Mutating a nanobody against a cupin domain

The target is a cupin type-2 domain-containing protein from the Terrabacteria group.

Target sequence: MADPRRYQTLDGSTINELLHPKHDRVRGMSIAEATVAAGARTHPHRHRAGEEVYYTLSGEGVLQLGGRQERMQPGSIHLIEPGVDHSVTALADAPLRFLCVTAPPYSHEDTELTSPVEA

Starting nanobody, numbered sequentially along the chain: QVQLVESGGGLVQAGGSLRLSCAASGSLSNALFVGWYRQAPGKQRELVAVIILGRKGIYADSVEGRSTISSDNAKNTVYLQLSSLKPEDTAVYYCNAVYLTSARSLSFDQYWGQGTQVTVSS

Computed backbone of the complex, before any changes:
């Protein structure tokens, strides 16, 4: 049986859901660990209502955030505001692991895939 | 506003153990993440472990099975227990804490300690 708390998202990342009100004693947020394979890029997406914070654990990557890019490296932290298109590219030498804090708690219904930003 | 002070480093023989402490000048019970990172000369900073809401530990592969992160909210301290130490564990170990300053808009503050040296001799 597949573990419902470990899954692959529509954006192509692997998720390990760590804390969610559906299963845990937490109210206003959810926390998941995301892993993006070395050299991979997630499909661009946005959240209608949800704010996200990415806290990078290991690996390095680039967060495309609206019209700008932010470097992801161990210990870095980035806010993603509601409605902002974003995607993550992991560098080729290692998987990128980061924590996603989402408030309100994450839901698939709040998430909308978007077209890649054209340079 | 928050100061983090690491302690418990030093010189240890390979195969030995150490307990590192990260004491905060403010409450750690409000910290979203408290983590340990390390950096050896000439290398990039890397994860060792992070504890989420004082409850759930996440570990780097390199220390999985031989490390434990835990918190003591009464002492405003997070601990990292390392065992089966190897020369490759030699590094400066840094404490990191991330505080949520507003739950409604996910505002945060991040703090780093000054580091504590761990040296593992063979």
């Amino acid at each position: 049986m597949a573990d419902p708390r470990r899954y692959q998202t529509l954006d192509g990342s692997t998720i390990n859901e760590l804390l969610h009100p559906k299963h845990d004693r937490v109210r206003g947020m959810s926390i998941a660990e995301a892993t993006v394979a070395a050299g991979a890029r997630t499909h661009p997406h946005r959240h209608r209502a949800g704010e996200e914070v990415y806290y990078t654990l290991s690996g390095e990557g680039v967060l495309q955030l609206g019209g700008r890019q932010e470097r992801m490296q161990p210990g870095s932290i980035h806010l993603i505001e509601p409605g902002v298109d974003h995607s993550v590219t992991a560098l080729a030498d290692a998987p990128l692991r980061f924590l996603c804090v989402t408030a309100p708690p994450y839901s698939h219904e709040d998430t909308e895939l978007t077209s890649p930003v054209e340079a | 506003q928050v100061q983090l002070v690491e302690s418990g480093g030093g010189l240890v023989q390979a195969g030995g153990s150490l307990r590192l402490s990260c004491a905060a000048s403010g409450s750690l019970s409000n910290a979203l993440f408290v983590g340990w990172y390390r950096q050896a000369p000439g290398k990039q900073r890397e994860l060792v472990a992070v504890i989420i809401l004082g409850r759930k530990g996440i570990y780097a592969d390199s220390v999985e099975g031989r490390s434990t992160i835990s918190s003591d909210n009464a002492k405003n301290t997070v601990y990292l227990q390392l065992s089966s130490l190897k020369p490759e564990d030699t590094a400066v170990y840094y404490c990191n804490a991330v505080y949520l300053t507003s739950a409604r808009s996910l505002s945060f503050d991040q703090y780093w300690g000054q580091g504590t040296q761990v040296t593992v001799s063979s």

Every structure and every change in binding described here is a computed prediction, and none has been measured.

Round 1 tests L106I in CDR3, and the predicted association is on par with that of the starting design. Leucine packs against the target's E51, E52, V53, V101 and A103. Isoleucine trades E52 and V101 for L79 and adds a backbone hydrogen bond to E51, while the binder's Y59 loses its backbone bond to the target's R97. Either aliphatic shape appears to suit this largely nonpolar patch. The starting design remains the incumbent, the best so far.

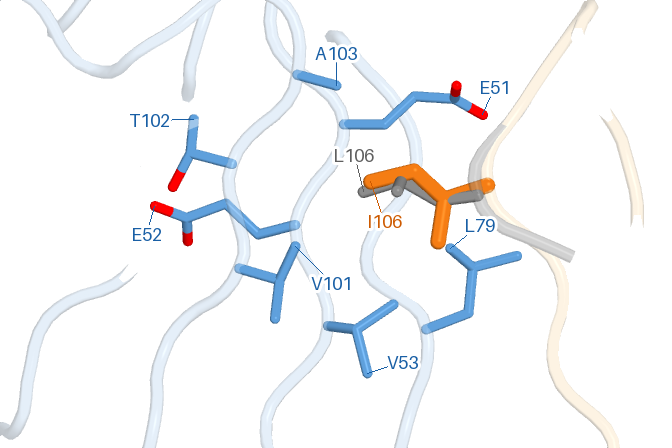
L106I beside the target's E51, V53, L79 and A103, with the old side chain gray, the new one orange and target residues blue. Only one of the repeated predictions is pictured each time, with dashes for its possible hydrogen bonds; some don't hold up in repeat predictions, and the text doesn't count them.

Round 2 introduces L32F/L53S/I58V/L106Y, and what you get is a steep decline in predicted binding. In CDR1, F32 packs more firmly on the target's M29 and V101, but the smaller CDR2 residues S53 and V58 give up packing on its I31 and L18. Y106 retains only E51 of leucine's partners and picks up L79. The binder's R55 also loses its hydrogen bond to the target's R25 backbone. Thinner packing is a plausible cause, and the set is discarded.

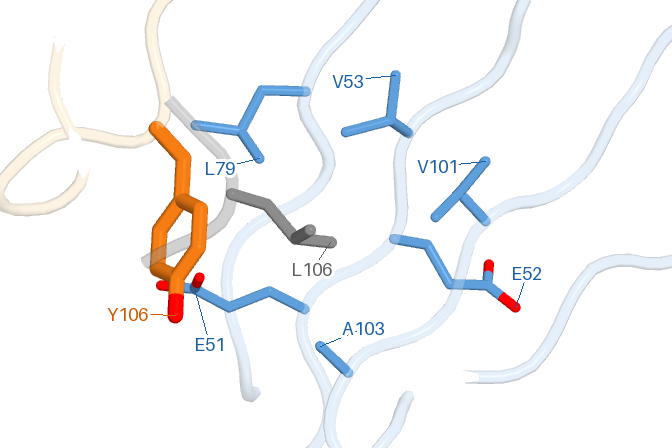
L106Y with the target's E51, V53, L79, V101 and A103.

In round 3, N96E/L106Y seems to diminish affinity sharply in the model. E96 in CDR3 preserves asparagine's hydrogen bond to the target's Y55, although it brings a charge into the interface. Y106 merely grazes the target's L79. Tyrosine has now lost leucine's packing in two settings, which suggests the ring fits poorly, but it is never tested alone. The incumbent stands.

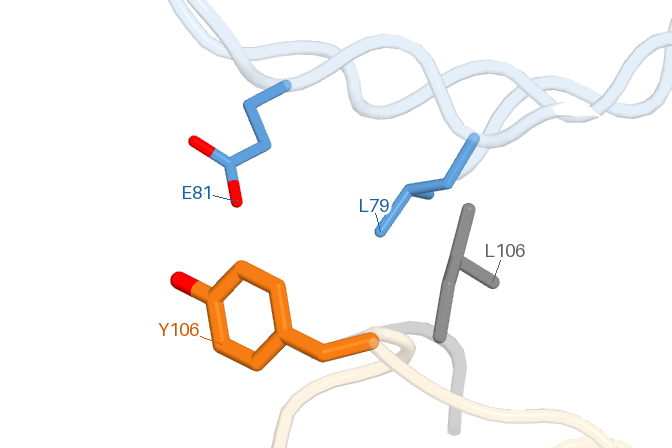
L106Y near the target's L79 and E81, with the old binder overlaid on the new pose.

The I58N/S105Y variant of round 4 is predicted to lose much of its affinity. N58 replaces packing on the target's L18 with hydrogen bonds to its E33 and R97, and Y105 in CDR3 finds no lasting partner. Polar groups must shed water to bond across an interface, so the new bonds may not repay the lost hydrophobic contact. Neither mutation is kept.

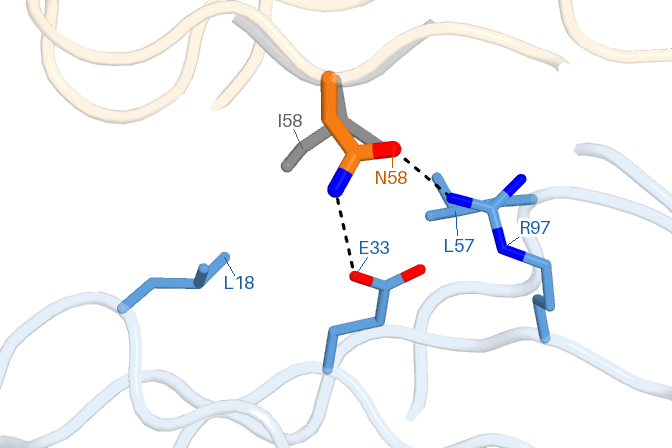
I58N among the target's L18, E33, L57 and R97.

For the binder carrying F33I/L53M/L106I/F108I in round 5, the computed association is favored over the incumbent's. The longer, flexible M53 keeps the target's I31 and reaches L19 and V26 as well. I33 in CDR1 holds the target's Y55 and L99 but releases V101, which the binder's L32 now packs against. I108 in CDR3 covers the target's V53 and I77 as phenylalanine did, and I106 again bonds to E51 through its backbone. Methionine's reach is an attractive explanation, though it is not isolated. All four mutations enter the new incumbent.

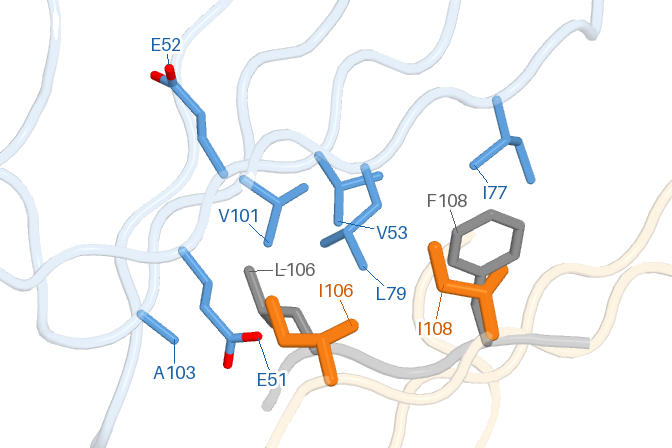
L106I and F108I against the target's E51, V53, I77 and L79.

Introduce I106D in round 6, and predicted binding declines. Aspartate still touches the target's L79, but the packing on E51 and V53 and the backbone bond to E51 disappear. Its carboxylate also sits close to the target's E81. Lost nonpolar contact and repulsion between like charges probably both contribute, and isoleucine stays.

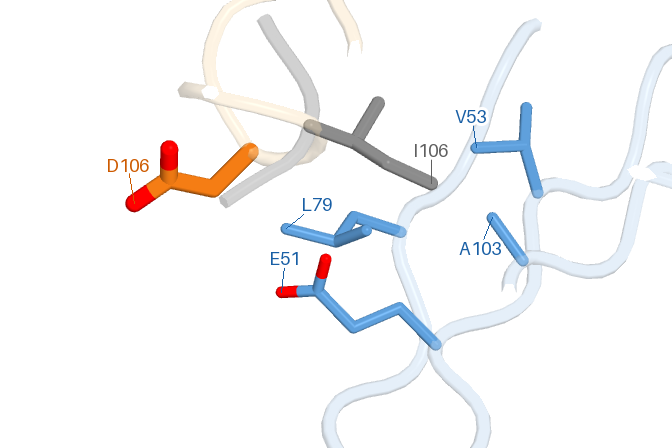
I106D with the target's E51, V53, L79 and A103.

In round 7, I33V seems to leave modelled affinity intact. Valine, a carbon shorter, keeps the target's Y55 but no longer reaches L99. Nearby, the binder's L32 and L100 gain packing on the target's I31 and V101 respectively, which may compensate. With no clear advantage, the incumbent keeps I33.

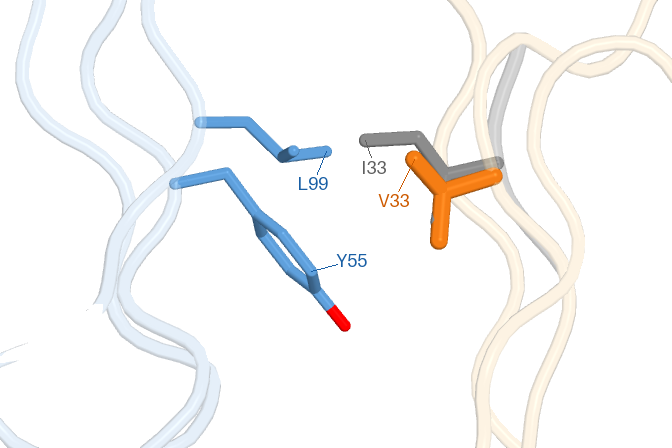
I33V next to the target's Y55 and L99.

The S102L variant of round 8 is expected to gain affinity. Serine at this CDR3 position has no stable contact, whereas leucine lies against the target's loop residues G28 and M29 and its strand residue A103. The binder's I106 also regains that alanine. This single mutation can take the credit, most likely because it buries nonpolar surface that serine left unused. L102 joins the incumbent.

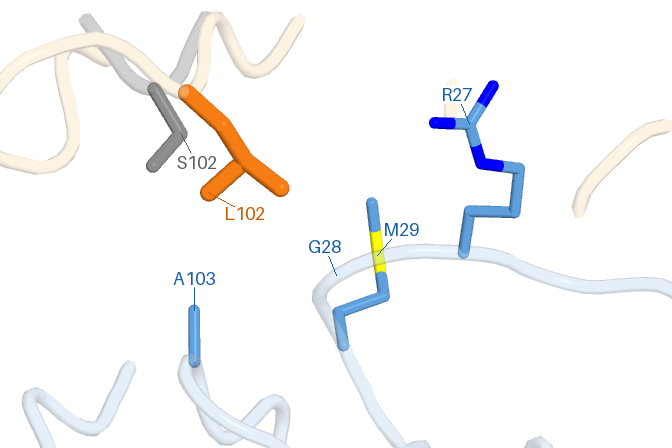
S102L beside the target's G28, M29 and A103.

With L32P in round 9, the predicted association is on par with the incumbent's. Proline packs on the target's M29 where leucine packed on V101. Elsewhere the binder's I108 picks up the target's L79, while a few contacts go, including the hydrogen bond from framework Q44 to the target's E60. Position 32 appears tolerant even of a backbone-constraining residue, but proline is not adopted.

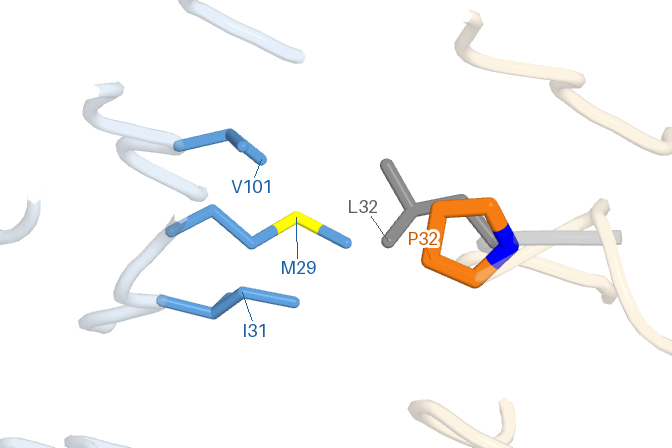
L32P near the target's M29, I31 and V101.

Round 10 brings I106L/Q110R, and with it a large decline in computed binding. L106 keeps its backbone bond to the target's E51 but slips off V53 and A103. R110 in CDR3 still packs on the target's I77, yet loses glutamine's hydrogen bond to the G75 backbone. Since leucine and isoleucine were comparable in round 1, suspicion falls on the long, charged arginine, although the surrounding binder has changed since then. Both are dropped.

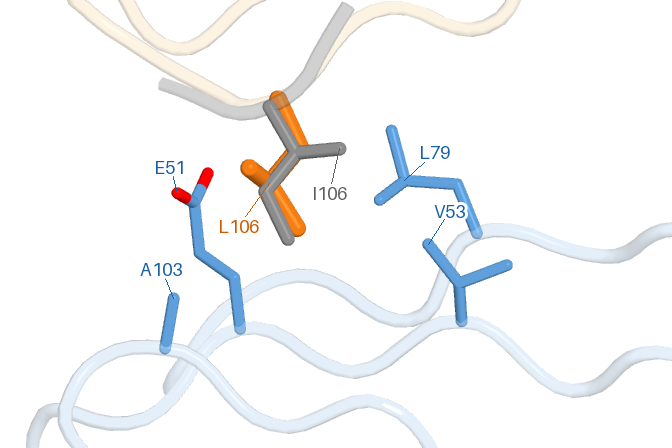
I106L with the target's E51, V53, L79 and A103.

In round 11, I58M seems to diminish predicted affinity. The incumbent's isoleucine packs on the target's E33 and L57; methionine keeps E33 and exchanges L57 for L18 and L99. The binder's Y59 loses its backbone bond to the target's R97, but that also happened without penalty in round 1. The contacts do not readily explain this result, and I58 is retained.

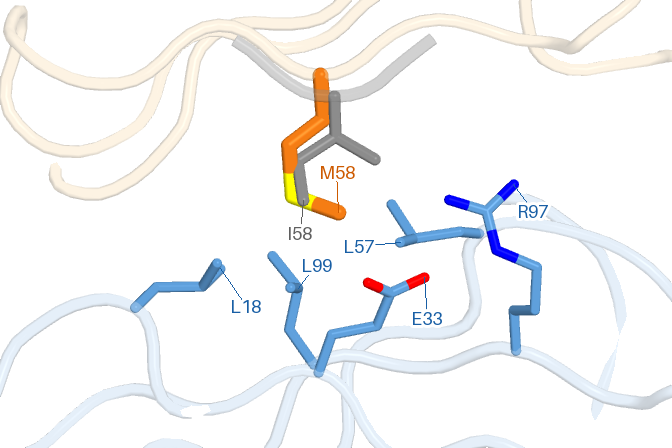
I58M among the target's L18, E33, L57 and L99.

The R55Y/N96A variant of round 12 is predicted to lose affinity. In CDR2, tyrosine replaces arginine's hydrogen bond to the target's R25 backbone with one to the L18 backbone, and packs on L18 and L19. The binder's M53 meanwhile lets go of the target's L19 and V26. A96 has no polar side chain to bond with the target's Y55. Either mutation could be responsible, and neither is carried forward.

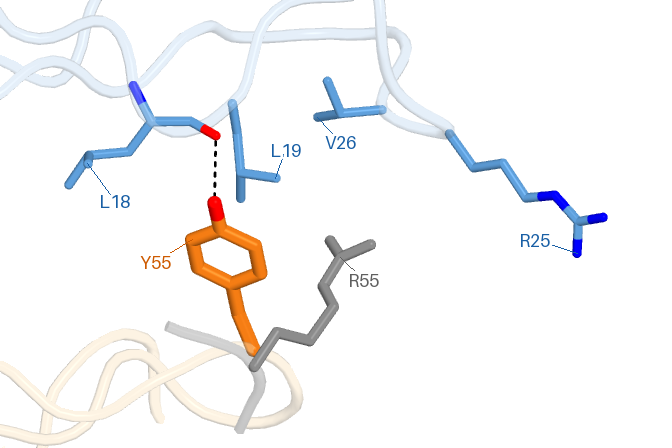
R55Y with the target's L18, L19, R25 and V26.

For the binder carrying I33F in round 13, the modelled association matches the incumbent's. The restored ring adds the target's V101 to Y55 and L99, while framework Y37 loses its hydrogen bond to the target's T56 backbone. Valine, isoleucine and phenylalanine thus all serve here, suggesting that the gain in round 5 owed little to F33I. Isoleucine remains.

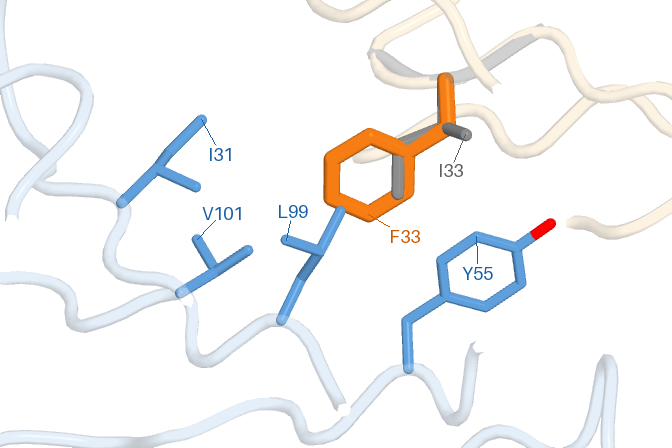
I33F against the target's Y55, L99 and V101.

Introduce L32V/I58L in round 14, and you get an improvement in predicted binding. V32 leaves the target's V101 and only brushes I31. L58 keeps the target's E33 and swaps L57 for L18. Methionine also reached L18 and fared worse, so that contact alone is unlikely to be the reason. Leucine's shape may fit better, but the two mutations are not separated. Both pass into the incumbent.

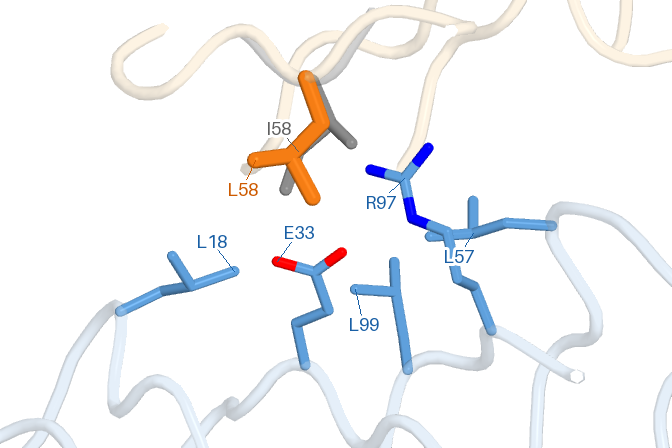
I58L among the target's L18, E33 and L57.

In round 15, K56V/T101R/A103G/S105G seems to leave computed affinity unchanged. V56 in CDR2 packs on the target's L19, where lysine only skimmed L18. The binder's CDR3 positions 101 and 103 make no steady contact before or after, and 105 stays at the fringe of the target's E51. These side chains probably contribute little, and the incumbent is unchanged.

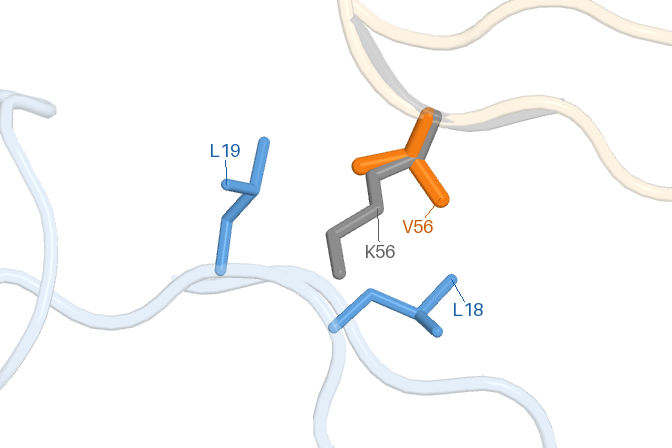
K56V beside the target's L18 and L19.

The I52G/L102I/S105K/I108V variant of round 16 is expected to lose a great deal of affinity. Glycine removes the CDR2 side chain that packed on the target's I31 and L99. I102 loses the target's G28, V108 loses V53, and K105 hardly meets E51 despite its opposite charge. Neighboring CDR2 contacts loosen too, including the bond from R55 to the target's R25. A cavity at 52 is a likely contributor among several losses, and the set is rejected.

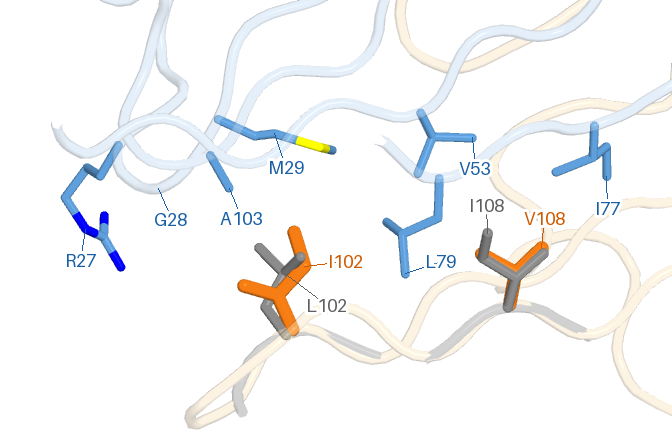
L102I and I108V with the target's G28, M29, V53, I77 and A103.

The best design is therefore the incumbent from round 14, which carries L32V/F33I/L53M/I58L/S102L/L106I/F108I. It has a confidently modelled interface and is predicted to bind far better than the start.

Final sequence: QVQLVESGGGLVQAGGSLRLSCAASGSLSNAVIVGWYRQAPGKQRELVAVIIMGRKGLYADSVEGRSTISSDNAKNTVYLQLSSLKPEDTAVYYCNAVYLTLARSISIDQYWGQGTQVTVSS

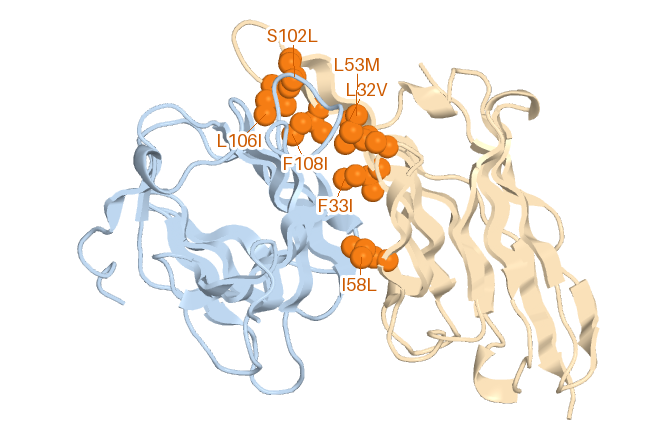
The whole final complex, with the target pale blue, the binder pale orange and side chains that differ from the start as orange spheres.

The predictions favor a binder that covers this target's exposed nonpolar strand residues and adjoining loop with hydrophobic side chains. In CDR3, that means leucine at 102 against the target's G28, M29 and A103, the best isolated gain, and aliphatic residues at 106 and 108 over its V53 and I77. In CDR2, the favored set is I52 on the target's I31 and L99, M53 extending to L19 and V26, and L58 on L18 and E33. Position 33 accepts several nonpolar sizes against the target's Y55, while 32, 56, 101 and 103 appear permissive.

The favored design also keeps hydrogen bonds from the binder's Y37 and N96 to the target's Y55, and from R55, Y59 and Q110 to its R25, R97 and G75 respectively. The predictions argue against aspartate at 106 and methionine at 58. With less certainty, because these come in combinations, they also disfavor tyrosine at 106, asparagine at 58, replacing N96 or Q110, and shrinking the side chains at 52 and 53.